The target is a bacterial YdhG-like domain-containing protein, represented by a chain that may be a single domain of it. The site considered here is a patch of helix, strand and loop that mixes aromatic, polar and charged side chains. The binder is a nanobody, and both chains are numbered sequentially rather than by an antibody scheme. All structures and outcomes are computed, and none is measured.

Target sequence: MVEVNAGKWFDSVATDQQPIADRLRQLVFATVPCAVEEIKWSRPCYKVGGKLFCYLQTAKSHVTLGFQNGTSLDDPYGLLEGTGKDMRHTKIRSSAEINEVALLEQAAR

Starting nanobody: EVQLVESGGGLVQPGGSLRLSCAASGFTEDINYYAWFRQAPGKEREFVAESLWKGVAYYGASVVGRFTMSRDDSKNTVYLQMNSLRAEDTAVYYCAADPDPDFDDFKLYWGQGTLVTVSS

Folding the sequences together gives this model.
């Protein structure tokens, strides 16, 4: 199977969303240096120890940062949304302020 | 009521091309996720292509390099340009959509399908 690599995925993001997507990618690796990045279902997915812990997804007005075990995360600031059984996500609308480090640290454990 | 309506299927010779369309209606918000699937007689439904909102399209290995997915979000319409068609591309092609998917927890809406026949 020929797969779009992660570099191509990020280069192809809409211009108004590229700063957000790039900042989140950097944050994932800064927070979880051993994360493994791969594209699955048109989304960058991040694994530690072979297990998915977060992903990015583009939308019209934001970039989604999603968490595999989002219902298990301590979320005192109410950043998480979603209706899935285990997954939750937060919507990032600006690259100027991103406060998701604590969520990423928890999700990676 | 939500609807996805595929069109553009038909009979084509090997090496030929077809362009499929899928028009979405009845959604109350922008649609972030579209996909194409196909099902050949006697086989399981097979992933063909997918695209998130203005993101890179992702293709199944059997079609990569030959099919191109595109979308016109102003018309809630997605397209599949199929080039260099082969007999094994014969299938019913289905459009699917989810306005706001949670990664692996899809709530897919499905079209009724359009038949593509590639005959030698």
């Amino acid at each position: 199977m020929v797969e779009v690599n992660a570099g191509k995925w990020f280069d192809s993001v809409a211009t108004d969303q590229q700063p957000i997507a790039d900042r989140l990618r950097q944050l994932v690796f800064a927070t979880v240096p051993c994360a493994v990045e791969e594209i699955k279902w048109s989304r960058p997915c991040y694994k530690v120890g072979g297990k998915l812990f977060c992903y990015l997804q583009t939308a019209k007005s934001h970039v989604t940062l999603g968490f595999q075990n989002g219902t298990s995360l301590d979320d005192p600031y109410g950043l998480l949304e979603g209706t899935g059984k285990d997954m939750r996500h937060t919507k990032i609308r600006s690259s100027a302020e991103i406060n998701e480090v604590a969520l990423l640290e928890q999700a990676a454990r | 009521e939500v609807q996805l309506v595929e069109s553009g299927g038909g009979l084509v010779q090997p090496g030929g091309s077809l362009r499929l369309s899928c028009a979405a209606s009845g959604f109350t918000e922008d649609i972030n996720y579209y996909a194409w699937f196909r099902q050949a007689p006697g086989k399981e439904r097979e992933f063909v292509a997918e695209s998130l909102w203005k993101g890179v399209a992702y293709y199944g290995a059997s079609v990569v390099g030959r099919f191109t997915m595109s979308r016109d979000d102003s018309k809630n319409t997605v397209y599949l340009q199929m080039n260099s068609l082969r007999a094994e591309d014969t299938a019913v092609y289905y459009c699917a959509a989810d306005p706001d998917p949670d990664f692996d927890d899809f709530k897919l809406y499905w079209g009724q399908g359009t038949l593509v026949t590639v005959s030698s």

Each mutant is compared with the parent, the best design up to that point. Replacements are always in the binder.

The first mutant combines N32M in CDR1 with D102Y in CDR3. The starting design has no reliable placement on the target, so neither old residue has known partners. The mutant ranks worse. Its placement is equally uncertain, leaving no contacts to explain the difference.

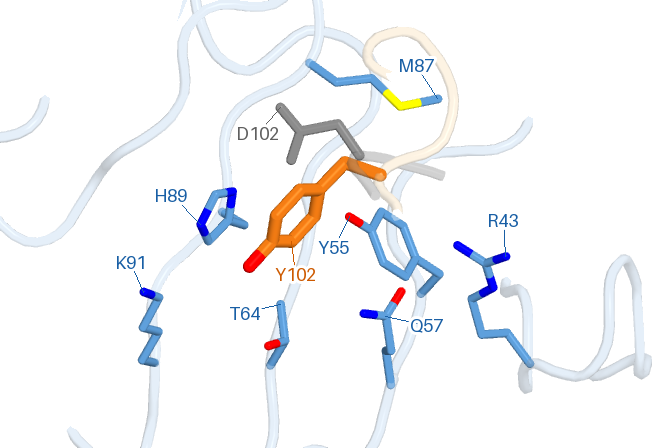
D102Y near target Y55, M87 and H89, with the old side chain gray, the new one orange and target residues blue. In every panel, a dashed line is a polar contact in that particular model; some don't hold up in repeat predictions, and the text doesn't count them.

E50D/D105N shortens an acid in CDR2 and neutralizes one in CDR3, again without known partners. Predicted affinity rises, and this mutant becomes the parent. The complex is now well defined: D50 rests against target W41 and hydrogen-bonds to target S42, while N105 makes no stable contact. The shorter acid may fit this loop better, although the two replacements are not tested separately.

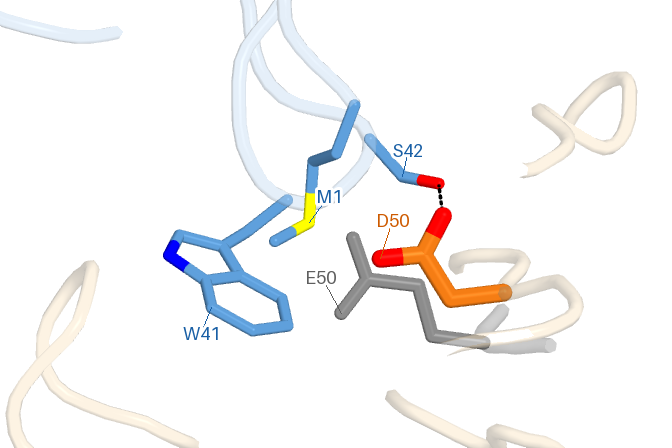
E50D with target M1, W41 and S42.

V56K/F103E puts charges at two hydrophobic positions. V56 lies against target S12, and F103 nestles among target K40, R43, C45, L52, Y55 and M87, with a backbone hydrogen bond to R43. The mutant scores far below the parent and cannot be placed reliably. Despite the basic residues nearby, glutamate is probably a poor substitute for a ring in this partly nonpolar pocket, though K56 may share the blame.

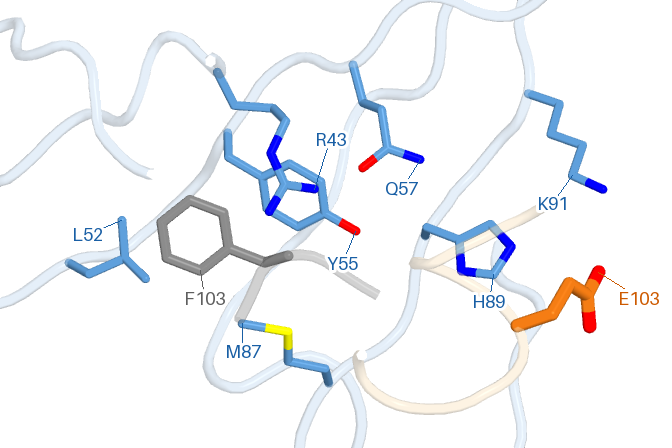
F103E laid onto the parent's pose, with target R43, L52, Y55 and M87.

In W53E/V56Q, the outgoing tryptophan covers target A59 and K60, and the valine meets target S12. The pair ranks worse, and its binding mode is unresolved. Any attraction between glutamate and the target lysine seemingly fails to make up for the lost nonpolar surface.

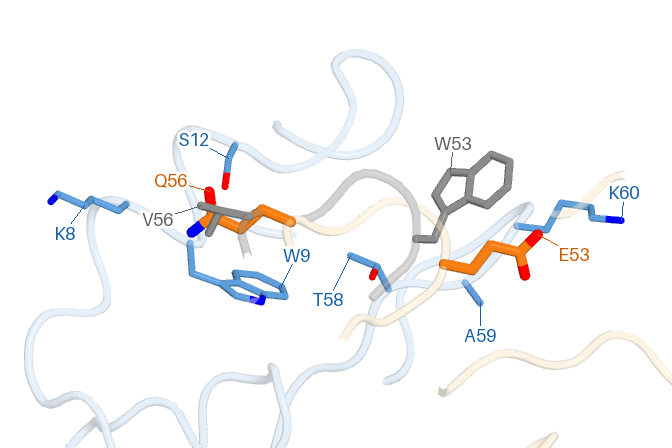
W53E/V56Q with target S12, A59 and K60.

W53Q/F103V exchanges both the ring on target A59 and K60 and the ring beside target R43, Y55 and M87. Predicted affinity falls steeply. No dependable complex emerges, which suggests that at least one of these positions needs the breadth of an aromatic side chain.

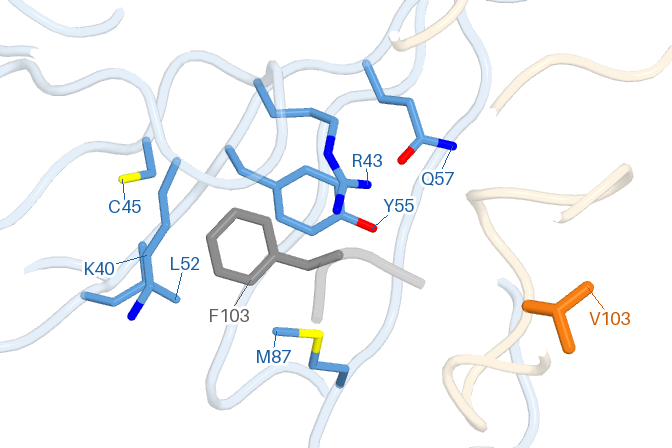
F103V laid onto the parent's pose, with target R43, C45, Y55 and M87.

D50V/L52A alters the aspartate bonded to target S42 and a leucine that leans on target S42, R43 and Q57. It ranks far worse, with no settled position on the target. Valine cannot form side-chain hydrogen bonds, a plausible cost in this parent, but the alanine's share is unknown.

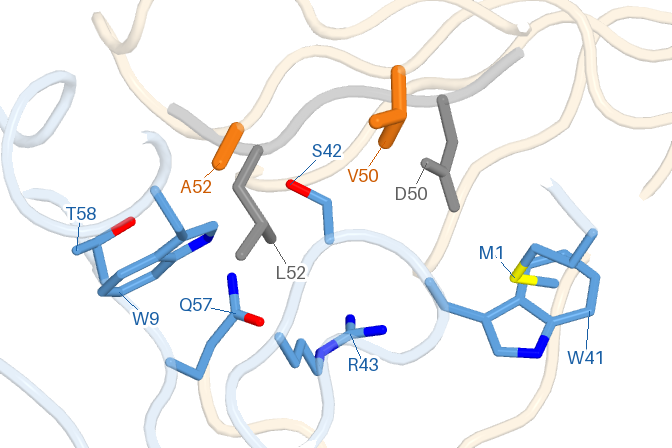
D50V/L52A with target W41, S42, R43 and Q57.

L52S/V56S puts serine in place of that same leucine and of the valine on target S12. The mutant scores about level with the parent, which is retained. S52 hydrogen-bonds to target Q57 and the backbone of target S42, while S56 only grazes the target helix. Other contacts reshuffle, with binder W53 gaining a backbone bond to target T58 and binder Y58 leaving target E3. New polar contacts may offset lost packing, so leucine's bulk appears dispensable.

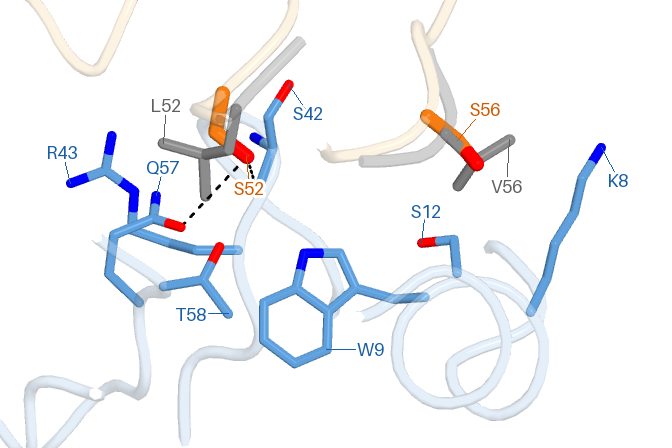
L52S/V56S with target S12, S42, R43 and Q57.

K54G/P99V changes a lysine that just brushes target S12 and a proline with no lasting target contact. The mutant ranks better, and both replacements are carried forward. The new residues touch the target no more than the old ones, but their neighbors adjust. Binder W53 gains a backbone bond to target T58, while binder P101 moves its backbone bond from target Q57 to Y55 and settles against H89. Binder D30 loses its salt bridge to target K60. The benefit is probably indirect, arising from altered loop shape.

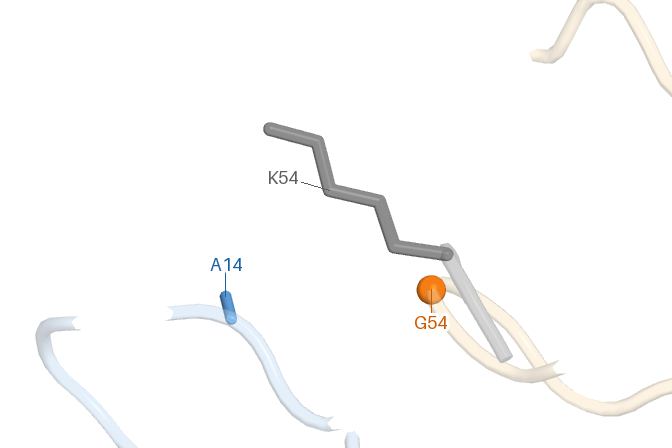
K54G with target A14.

G55V/V56E enlarges a glycine at the fringe of target S12 and charges the valine resting on that serine. Predicted affinity drops sharply. The nanobody shifts, leaving V55 and E56 only glancing contacts around target Q57, and binder F47 and Y58 separate from target M1 and E3. One or both replacements apparently disturb the fit of CDR2 against the helix in this parent.

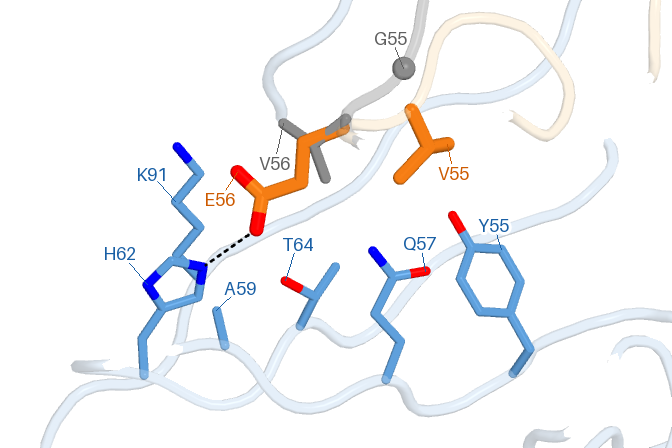
G55V/V56E with the old binder laid onto the new pose, near target Q57, A59 and H62.

W53Y/D102V involves the tryptophan on target T58, A59 and K60, and an aspartate that hydrogen-bonds to target H89 and the T83 backbone while lying against G84, M87 and R88. The result is far below the parent, and the placement becomes uncertain. Because tyrosine keeps a ring, the loss of the aspartate's hydrogen bonds is the likelier cause, though this is not isolated.

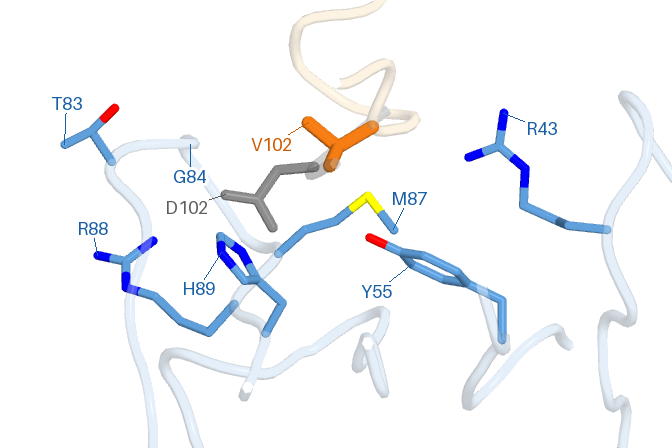
D102V with target T83, G84, M87, R88 and H89.

D30Q/D102L pairs a change at the same CDR3 aspartate with one at a residue that scarcely reaches target K60. This mutant ranks far worse and has no clear docking position. Leucine is close to aspartate in shape but cannot accept hydrogen bonds, supporting the inference that position 102 needs polarity.

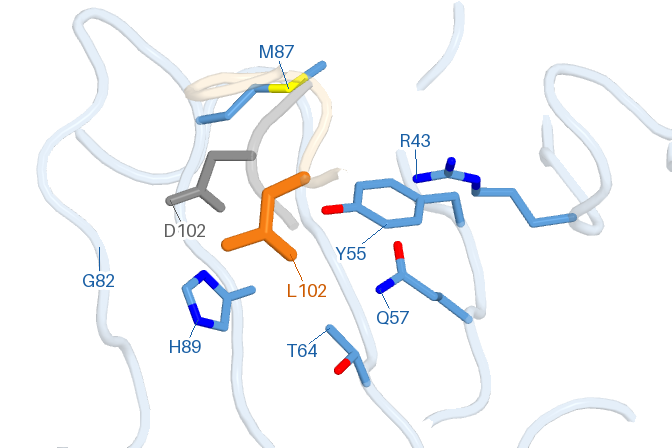
D102L with target R43, Y55, M87 and H89.

Y33L/Y58I makes two tyrosines aliphatic. Y33 sits on target W41, and Y58 spans target M1, E3, W9, I39 and S42. Predicted affinity falls a long way. L33 still meets W41, but I58 reaches only target V4 and S42. Losing the ring's coverage of W9 and I39 probably matters, and leucine may also be a poorer partner for W41.

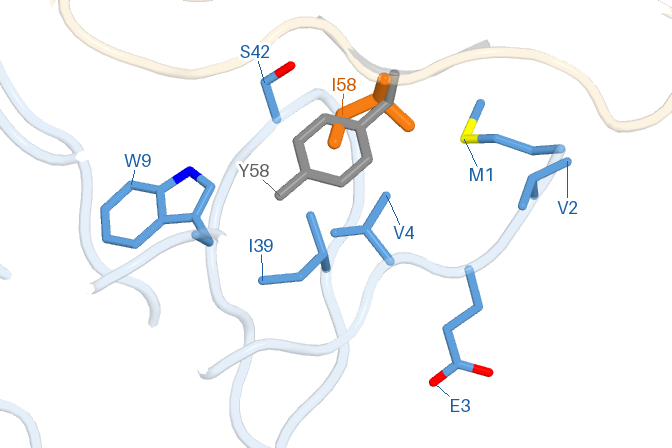
Y58I with target E3, V4, W9, I39 and S42.

N32S/F103T shrinks an asparagine lightly touching target Q57, T58 and A59, and the phenylalanine against target R43, Y55 and M87. It scores below the parent. S32 gains hydrogen bonds to Q57 and the T58 backbone, but T103 hardly reaches M87, and binder D102 comes away from target G84 and M87. The vacated pocket seems to outweigh the added bonds.

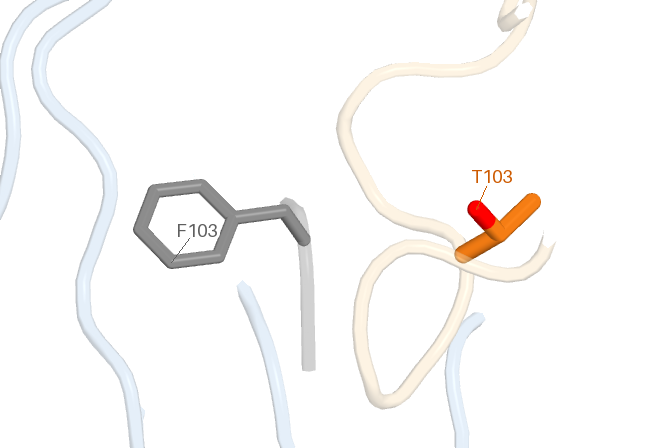
F103T with the old binder laid onto the new pose, where no target residue is close enough to be drawn.

D50E/N105D restores two starting residues. In the current parent, D50 bonds to target S42, and N105 now bonds to the target T83 backbone and touches G84. The reversion ranks far worse, and the complex is again undefined. This confirms the value of the pair without separating its members: glutamate may be too long, or the added charge unwelcome near target D86.

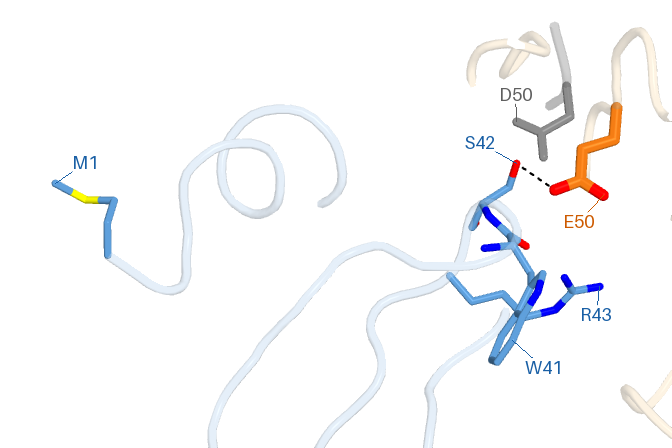
D50E with target W41, S42 and R43.

L52G/G55V removes the side chain lying on target S42, R43 and Q57 and adds one at the glycine near target S12. Predicted affinity rises greatly, making this the new parent. G52 bonds to S42 through its backbone, and V55 fits against target W9 and V13. Binder V56 gains a backbone bond to S12, and binder Y33 and D30 reach target S42 and K60, although D50 gives up its bonds to S42. Glycine may let CDR2 settle so that valine finds the hydrophobic patch. G55V scored poorly alongside V56E, so its effect appears to depend on its neighbors.

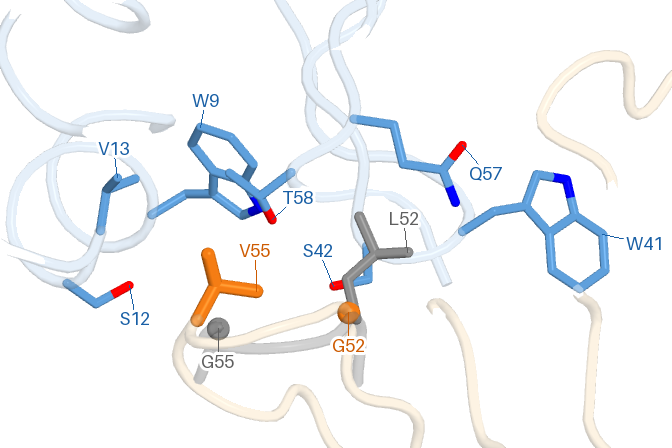
L52G/G55V with target W9, S12, V13 and S42.

Y58R/P101V exchanges the tyrosine on target E3, W9 and I39 and the proline that contacts target Y55 and H89. The mutant scores far below the parent. R58 forms a salt bridge with E3 and touches target V4 but leaves W9 and I39, while V101 keeps the proline's contacts and adds target T64. As with isoleucine, lost aromatic packing is the likely cost, though the proline's rigidity may also count.

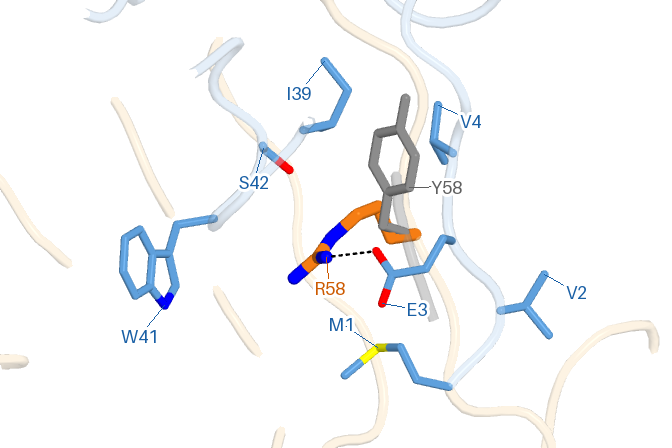
Y58R with target E3, V4 and I39.

The best design therefore carries E50D/L52G/K54G/G55V/P99V/D105N. It ranks far better than the start and has a confidently predicted interface.

Final nanobody: EVQLVESGGGLVQPGGSLRLSCAASGFTEDINYYAWFRQAPGKEREFVADSGWGVVAYYGASVVGRFTMSRDDSKNTVYLQMNSLRAEDTAVYYCAADVDPDFDNFKLYWGQGTLVTVSS

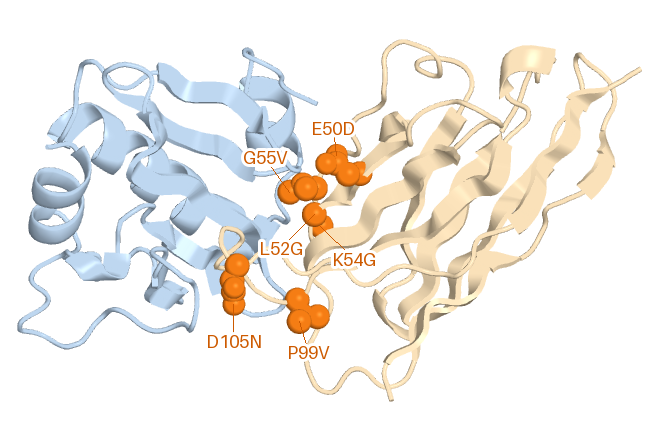
The final complex, with the target pale blue, the binder pale orange and side chains that differ from the start as orange spheres.

On this target, the predictions favor an aromatic framework of contacts: binder Y58 on target W9 and I39, F103 among target R43, Y55 and M87, W53 on target A59 and K60, and Y33 on target W41. In CDR2 they favor glycines at 52 and 54 together with valines at 55 and 56, which meet the target helix from K8 to V13. In CDR3 they favor a short hydrogen-bond acceptor, D102, facing target H89 and the T83–G84 backbone. Binder D104 bonds to the same target loop and D98 pairs with target R43, though neither is varied. D50 and N105 are best kept as a pair, even though neither is a steady contact in the final complex. Since every mutant carries two replacements, these individual preferences remain inferences. The changes to avoid are hydrophobic residues at 102, long polar or charged residues at 56, and trading an aromatic ring for a smaller or charged side chain, even when a new hydrogen bond or salt bridge appears.